Ranking antibody variants against a Streptomyces SsgA family regulator

The target was an SsgA family protein from Streptomyces, a regulator of sporulation and cell division.

Target sequence: MSSVSALIVVRLDATTGQVPLLARFSYDSGAPYEVQAAFFDGPSVLARWHFDRQMLAEGLHRPVGEGDVAFRPRQGSGAGELRVDLRGGCSGPHGQAVLFVEARALAAFLEQTYTVVRAGDEFLDLDKLLEEFLAR

Starting antibody Fv: VH: QVQLQESGPGLVKPSQTLSLTCSFSGFSLSTRDVGVGWIRQPSGKGLEWLAHIFWNDDKWYNPSLKSRLTISKDTSKNQVSLKITSVTAADTAVYFCAHLEVFSGKFDYWGQGTLVTVSS VL: DIQMTQSTSSLSASVGDRVTITCRASQSINKYLNWYQQKPGKAVKLLIYYTSKLQSGVPSRFSGSGSGTDYTLTISSLQQEDFATYFCQQVYSQVYTFGQGTKLEIK

Predicted structure:
């Protein structure tokens, strides 16, 4: 089992204004299709989300969306950001949230995940995961 | 019914700023996941994407035009504007605006185009 | 930037012919490719999006295929109204680029 993680400061565009949050992005070869993100307000965990790794990677280049999650790259106002739209969480009074993640930081994290499991090799690790699950 | 129409000055002198307006009906930029883009075509040549703006005011520009472009929207008037600064003869073209579906990147409805000529 | 190349700038065909137009990307674009038709004096028309999905109202004789860097538009039985210029467009990135166009002329 190999894993990588990164701490990235993100901006939450909540109904009360923009709030900087610390996010821990994590990837484990035992779950090769997904990236886990934990969002913190100080010492408290506000939310945990699971994102499809391929959607995150594509979202750096073009808008993508499925179900409760959409990723939208932004060129406009500076360093490049990924806009993340989340629905159905408990992050606001309307059941939706918008986050802005620095594109370079996320790209660097994703590149590290592809050194652990290359793009296109995820299904090989899924079979291994099923074998480990069934052995328990 | 989705319709778009470009308007512009027709003739612009070199070094001036070209201002274009796209007026549209049958959709609104208050609707999620839509946008409007600008594409140009010099006489006898291919299509060149210039810029687009999304319903949420996110903007993208063709990097080859070296920040000469400014796109903006007025959602209440159903208008999108494009400005091109410091024009030269190379900016002579037919200018189109088009409805953009954000997730597919497709321009599914186009205006008829407006000719802009840069000449002394 | 991702460059799109349509190696054939002009091609001649007769009504009823099967016609194939090609488009090559400078890098893999993962099927994020659209096709457009332009006739003189008329609005540009979307034909195909995401390589092979037919836009509503487009005749079924139009089809698209491809993957990676190589993409094709096929017209299975050419009609009089199909004589036009055809452009591919990559949408893999938000910096959209078009091929230079392929003009389809009456033989």
């Amino acid at each position: 089992m190999s894993s990588v993680s990164a701490l990235i400061v993100v901006r939450l565009d909540a109904t009360t204004g923009q709030v900087p949050l610390l996010a821990r992005f994590s990837y484990d070869s035992g779950a090769p299709y997904e990236v886990q993100a934990a969002f913190f307000d100080g010492p408290s965990v506000l939310a945990r989300w699971h994102f499809d790794r391929q959607m995150l990677a594509e979202g750096l280049h073009r808008p993508v969306g499925e179900g409760d999650v959409a990723f939208r790259p932004r060129q406009g106002s500076g360093a490049g950001e990924l806009r993340v739209d989340l629905r159905g969480g408990c992050s606001g009074p309307h059941g939706q949230a918008v986050l802005f993640v620095e594109a370079r930081a996320l790209a660097a994290f994703l590149e590290q995940t592809y050194t652990v499991v290359r793009a296109g090799d995820e299904f090989l690790d899924l079979d291994k995961l099923l074998e480990e699950f069934l052995a328990r | 019914q989705v319709q778009l129409q470009e308007s512009g000055p027709g003739l612009v002198k070199p070094s001036q700023t070209l201002s274009l307006t796209c007026s549209f009906s049958g959709f609104s930029l208050s609707t999620r996941d839509v946008g409007v883009g600008w594409i140009r075509q010099p006489s006898g040549k291919g299509l060149e994407w210039l810029a687009h703006i999304f319903w949420n005011d996110d903007k993208w520009y063709n990097p080859s035009l070296k920040s000469r472009l400014t796109i903006s929207k007025d959602t209440s008037k159903n208008q999108v504007s494009l400005k091109i600064t410091s024009v030269t003869a190379a900016d002579t073209a037919v200018y189109f605006c088009a409805h953009l579906e954000v997730f597919s990147g497709k321009f599914d409805y186009w205006g008829q185009g407006t000719l802009v000529t840069v000449s002394s | 930037d991702i460059q799109m190349t349509q190696s054939t700038s002009s091609l001649s065909a007769s009504v009823g012919d099967r016609v194939t137009i090609t488009c090559r990307a400078s890098q893999s674009i993962n099927k994020y490719l659209n096709w457009y038709q332009q006739k003189p004096g008329k609005a540009v028309k979307l034909l195909i999006y995401y390589t092979s999905k037919l836009q509503s109202g487009v005749p079924s004789r139009f089809s698209g295929s491809g993957s990676g860097t190589d993409y094709t538009l096929t017209i299975s039985s050419l009609q009089q109204e199909d004589f036009a210029t055809y452009f591919c467009q990559q949408v893999y990135s938000q910096v959209y680029t078009f091929g230079q166009g392929t003009k389809l002329e009456i033989k």

Residues are numbered sequentially along each chain, not by an antibody scheme. The site on the target included a stretch from E58 to A70, with the small or nonpolar P63, V64 and G65, and an arginine-rich surface around R72, R74, R83 and R87. At the start, VL and the third VH binding loop (CDR-H3) met the first region, while CDR-H1 and much of CDR-H2 faced the second.

All structures and binding effects here were predicted by a model, and experiments might show otherwise. Each round was built on the current lead and compared with it.

1. VH W60Q/S104T changed a CDR-H2 tryptophan that lay against target P73, R74 and Q75, and a CDR-H3 serine that grazed target R62. Predicted binding was greatly reduced, and the starting design stayed the lead. The variant could not be placed reliably on the target. Losing the broad indole ring was a plausible cause, though the two mutations were not separated.

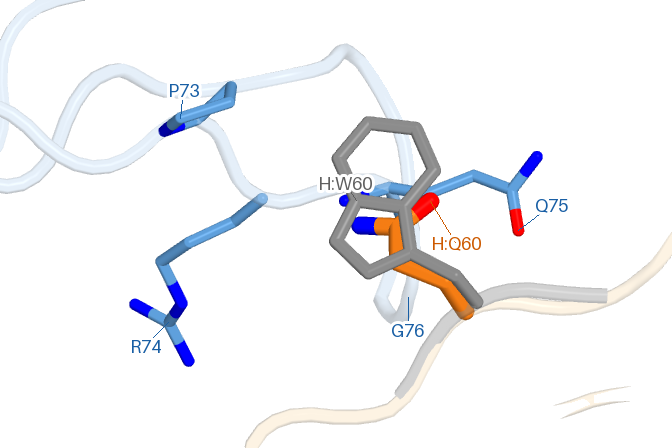
VH W60Q overlaid on the earlier pose near target P73, R74 and Q75, with the old side chain gray, the new one orange and target residues blue. Each close-up shows one of several predicted models, with close polar atoms joined by dashes; the description keeps to bonds found in a majority of the models.

2. VH D33E/N56D came with VL Y32F. VH D33 had formed a salt bridge with target R72, VH N56 had brushed target R72 and R83, and VL Y32 had touched target E58 and R62, hydrogen bonding to the former. The variant ranked higher and became the current lead. VH D56 now paired with both R72 and R83, although it sat near the target's acidic D85. VH E33 had no stable contact, and VL F32 kept only R62. The new salt bridges probably outweighed these losses.

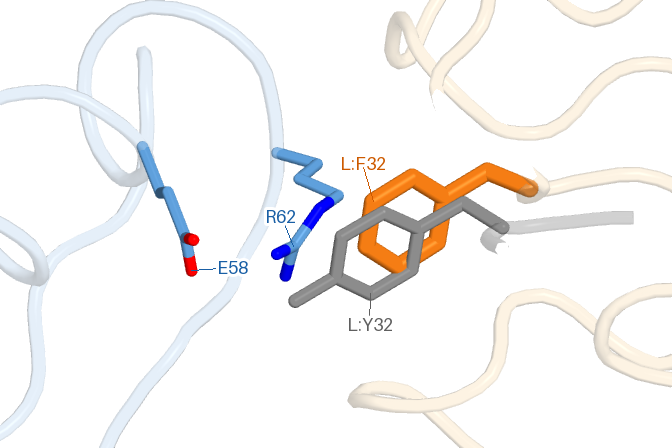
VL Y32F beside target E58 and R62.

3. VH E33D/F54W shortened the idle CDR-H1 glutamate and enlarged a CDR-H2 ring that rested on target R72. This design was expected to be a stronger binder, and both mutations were carried forward. The restored VH D33 formed a salt bridge with target R87, whereas VH W54 only skimmed R72. The added charge pair may explain the gain, but neither mutation was tested alone.

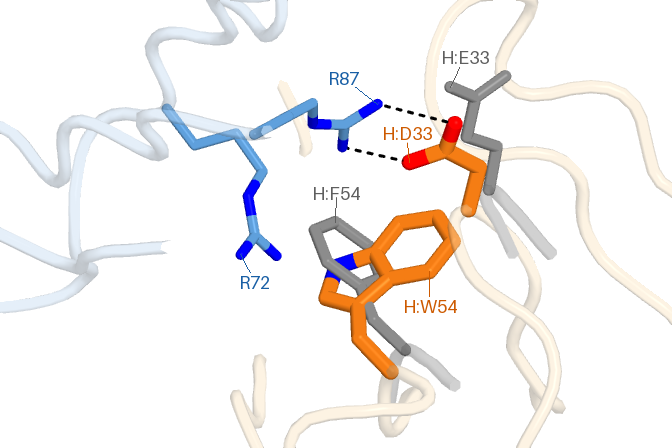
VH E33D/F54W with target R72 and R87.

4. VH D56T replaced the aspartate bridging target R72 and R83, while VL S93F enlarged a CDR-L3 serine in faint contact with target H61. The pair ranked far lower and was dropped. No dependable pose emerged, so lost charge pairing and crowding by the new ring both remained possible explanations.

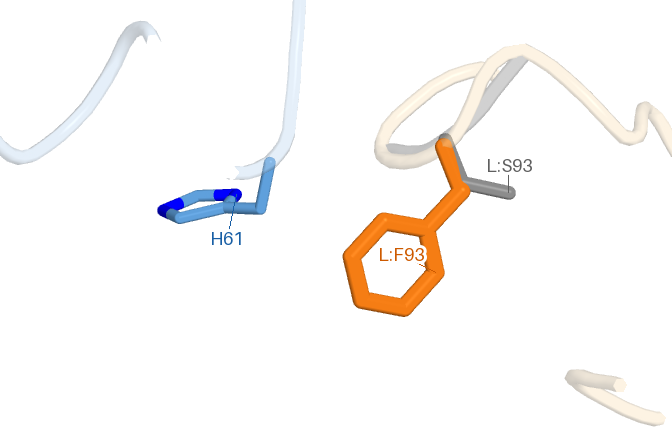
VL S93F overlaid on the earlier pose beside target H61.

5. VH W60Y was combined with VL F32H/K53N. In the current lead, VH W60 lay against target R74 and Q75, VL F32 touched target R62, and VL K53 in CDR-L2 had no regular partner. Predicted binding was sharply reduced, leaving the lead in place. VH Y60 reached only Q75, and the backbone hydrogen bond from VH Y61 to Q75 vanished. VL H32 still met R62, and VL N53 stayed unengaged. A looser hold on the target loop likely contributed.

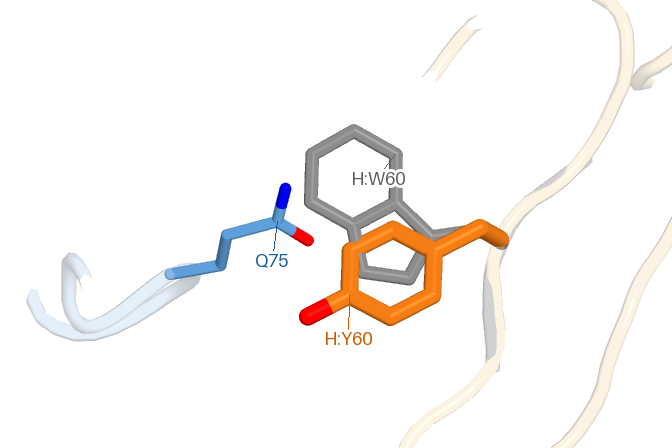
VH W60Y near target Q75, with the old binder overlaid on the new pose.

6. VH W60Y and VL F32Y put tyrosines in place of the rings contacting target R74 and Q75, and target R62, respectively. The result ranked lower and was not kept. VL Y32 regained its hydrogen bond to target E58. VH Y60 bonded to the backbone of target P73, but the tryptophan's packing and the VH Y61 bond to Q75 were gone. The new polar contacts apparently could not replace the larger ring.

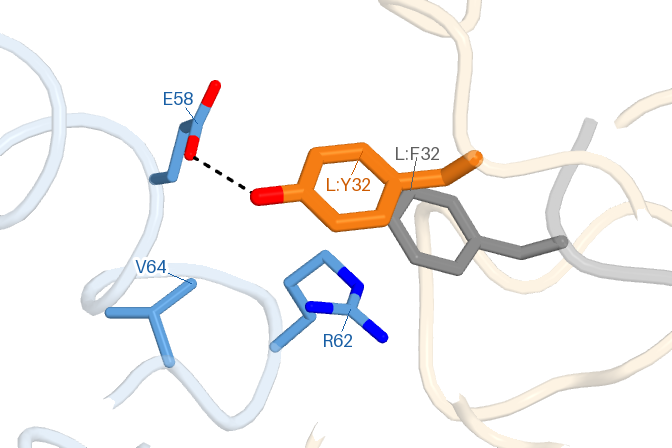
VL F32Y with target E58, R62 and V64.

7. VH W60Y/F103V with VL F32Y repeated those mutations and added one in CDR-H3. There, VH F103 had covered target P63, V64, G65 and A70 and made a backbone hydrogen bond to R62. Expected to be a much weaker binder than the current lead, the variant was set aside. Its pose was uncertain. Only F103V distinguished it from round 6, suggesting that a short, branched valine could not cover this patch.

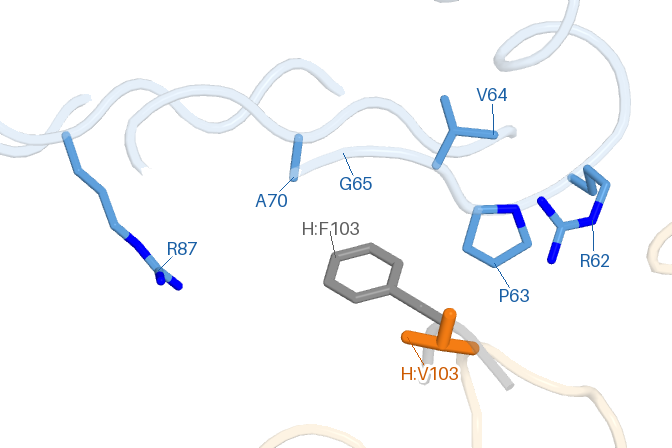
VH F103V with target R62, P63, V64, G65 and A70.

8. VH R32M/W60L altered a CDR-H1 arginine pressed against the like-charged target R87, along with the tryptophan on target R74 and Q75. It ranked far lower, so the current lead stood. VH M32 still touched R87, but VH L60 held only Q75, and VH W55 lost target R72 as nearby contacts shifted. Any relief from repulsion seemed too small to offset the lost aromatic packing.

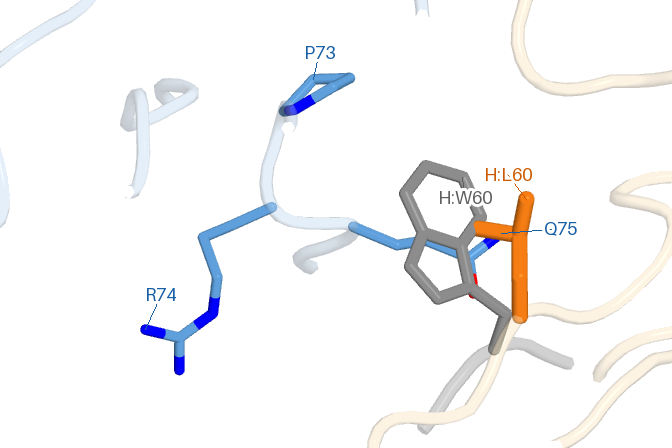
VH W60L beside target P73, R74 and Q75.

9. VH D33R/D56L/D58N replaced three aspartates, the first paired with target R87, the second with R72 and R83, and the third with R72. Predicted binding was greatly reduced, and none of the mutations was retained. The complex could not be modelled with confidence. Removing three negative charges and adding a positive one probably made these loops a poor match for the arginines.

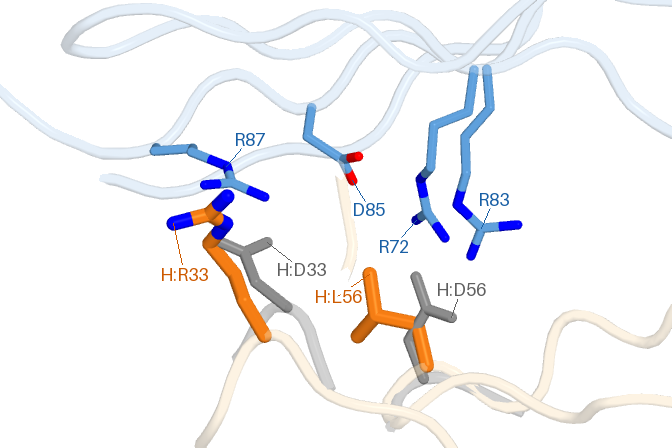
VH D33R/D56L overlaid on the earlier pose near target R72, R83, D85 and R87.

10. VH R32Y and VL F32R changed the residues lying against target R87 and R62, respectively. The design was expected to be a weaker binder and was discarded. VH Y32 hydrogen bonded to target Q96. VL R32 formed a salt bridge with target E58 but also sat against R62, which lost its bond to the VH F103 backbone. Placing a positive charge beside R62 may have cost more than the bridge supplied.

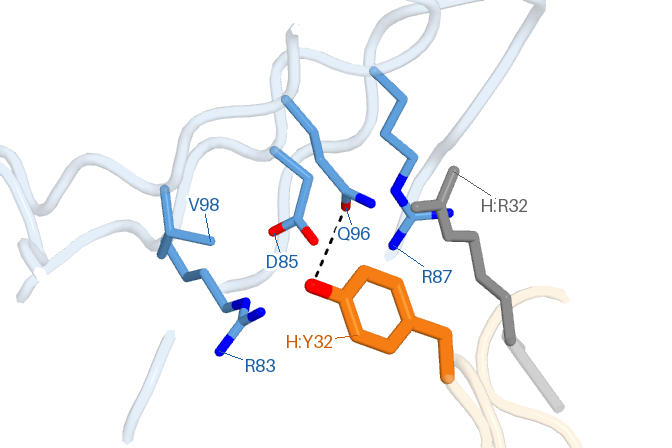
VH R32Y with target R83, D85, R87 and Q96.

11. VH F103Y added a hydroxyl to the ring covering target P63, V64, G65 and A70, and VL Y92L removed a CDR-L3 tyrosine that leaned on and hydrogen bonded to target H61. This combination ranked lower and went no further. VH Y103 lost A70, while VL L92 made only glancing contact with H61 and R62. Either loss of fit could have been responsible.

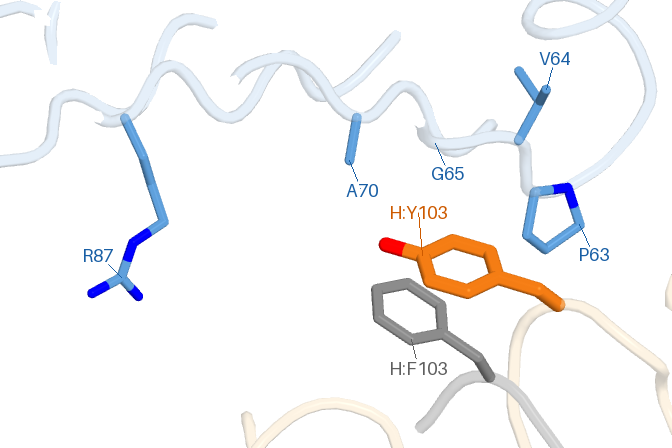
VH F103Y near target P63, V64, G65 and A70.

12. VH W54E/Y61A changed two CDR-H2 residues, one just reaching target R72 and the other bonded through its backbone to target Q75. Predicted binding was much reduced, and the current lead was kept. Neither new residue held a stable contact, and the salt bridges from VH D33 to target R87 and VH D56 to target R72 disappeared. The aromatic side chains may have helped position the loops, a role that direct contacts would not reveal.

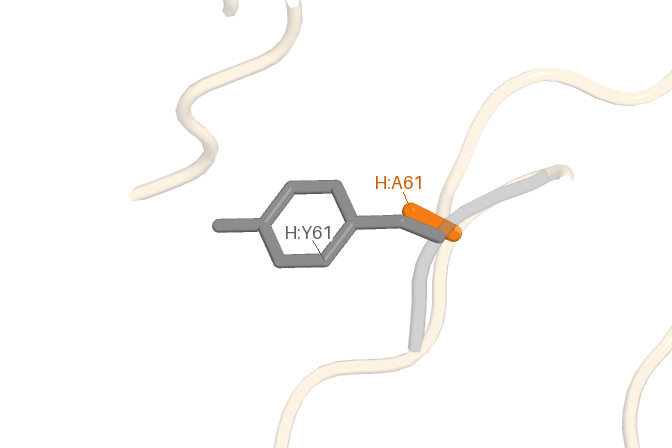
VH Y61A, with the old binder overlaid on the new pose and no target residue near enough to draw.

13. VL Q55E/Q94G mutated a CDR-L2 glutamine without a steady partner and a CDR-L3 glutamine resting on target P63. Predicted binding was essentially unchanged, and the lead was not replaced. VL E55 remained unengaged, and VL G94 merely brushed target H61. Neither glutamine side chain appeared to contribute much.

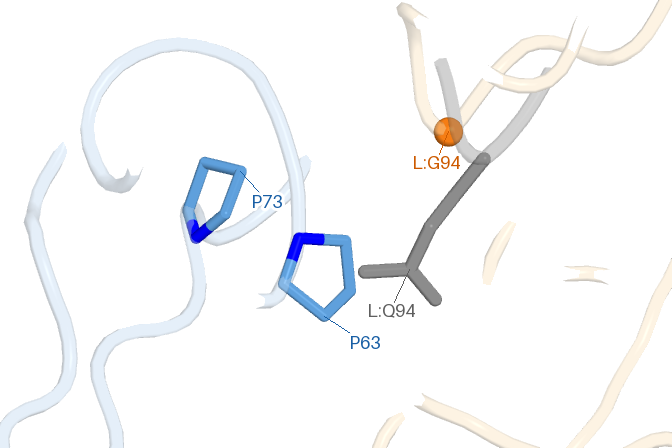
VL Q94G with target P63 and P73.

14. VH R32Y/F103L exchanged the arginine beside target R87 and the phenylalanine spanning target P63, V64, G65 and A70. The variant ranked lower and was not adopted. VH Y32 lay against target Q96. VH L103 preserved the backbone bond to R62 and contact with P63 and V64, but missed G65 and A70. Incomplete coverage of this patch was again a likely factor.

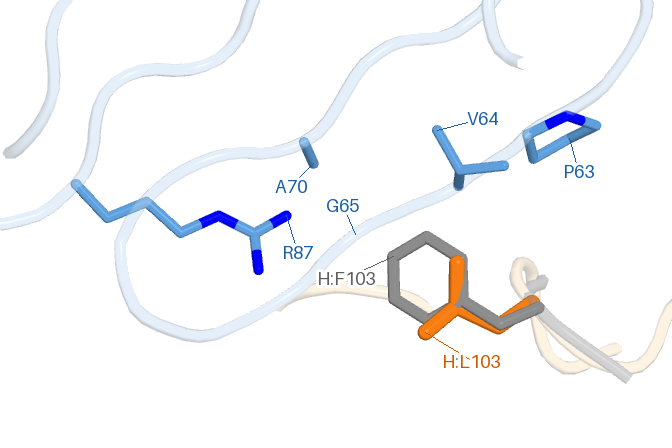
VH F103L beside target P63, V64, G65 and A70.

15. VH D58E lengthened the CDR-H2 acid paired with target R72, and VL F32Y returned a hydroxyl to the ring on target R62. Predicted binding was improved, making this the current lead. VH E58 lay along target R74 and R83 and formed salt bridges with both, while VL Y32 hydrogen bonded to target E58. The extra methylene in VH probably let one acid reach two arginines, although the tyrosine may have shared in the gain.

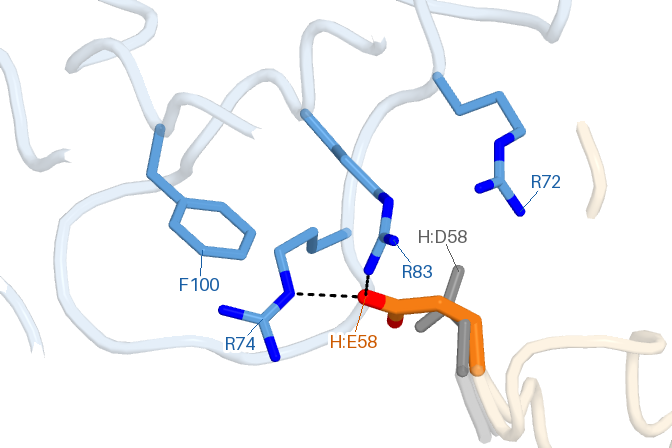
VH D58E with target R72, R74, R83 and F100.

The round 15 design was the best overall and ranked far higher than the start. It differed from the start by VH F54W/N56D/D58E, since VH D33 and VL Y32 had both been restored.

Final sequence: VH: QVQLQESGPGLVKPSQTLSLTCSFSGFSLSTRDVGVGWIRQPSGKGLEWLAHIWWDDEKWYNPSLKSRLTISKDTSKNQVSLKITSVTAADTAVYFCAHLEVFSGKFDYWGQGTLVTVSS VL: DIQMTQSTSSLSASVGDRVTITCRASQSINKYLNWYQQKPGKAVKLLIYYTSKLQSGVPSRFSGSGSGTDYTLTISSLQQEDFATYFCQQVYSQVYTFGQGTKLEIK

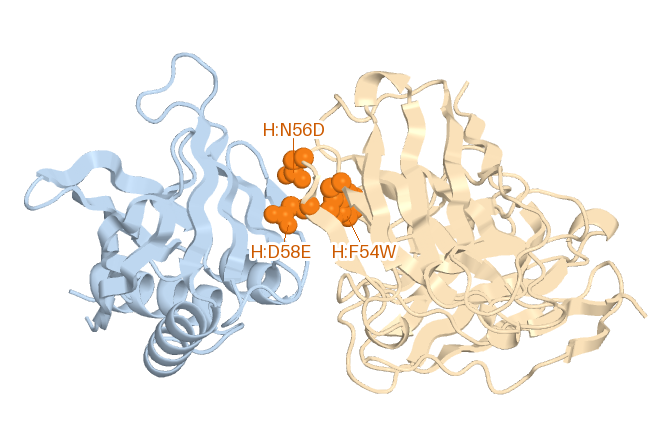
The final complex, with the target pale blue, the binder pale orange and side chains that differ from the start as orange spheres.

Against this target, the predictions favored acids facing the arginine-rich surface: aspartate at VH 33 for target R87, aspartate at VH 56 for R72 and R83, and glutamate at VH 58 for R74 and R83. They also favored two aromatic anchors, tryptophan at VH 60 on target P73 to Q75 and phenylalanine at VH 103 over target P63, V64, G65 and A70. Every variant that replaced either anchor ranked lower, though each carried other mutations too.

With less certainty, the predictions supported keeping VH W54 and Y61, VL Y92 against target H61, and tyrosine or phenylalanine at VL 32 against target R62. VL 55 and 94 appeared tolerant of change. The moves to avoid were neutralizing or reversing the VH acids, shrinking the aromatic anchors, and putting a positive charge beside target R62.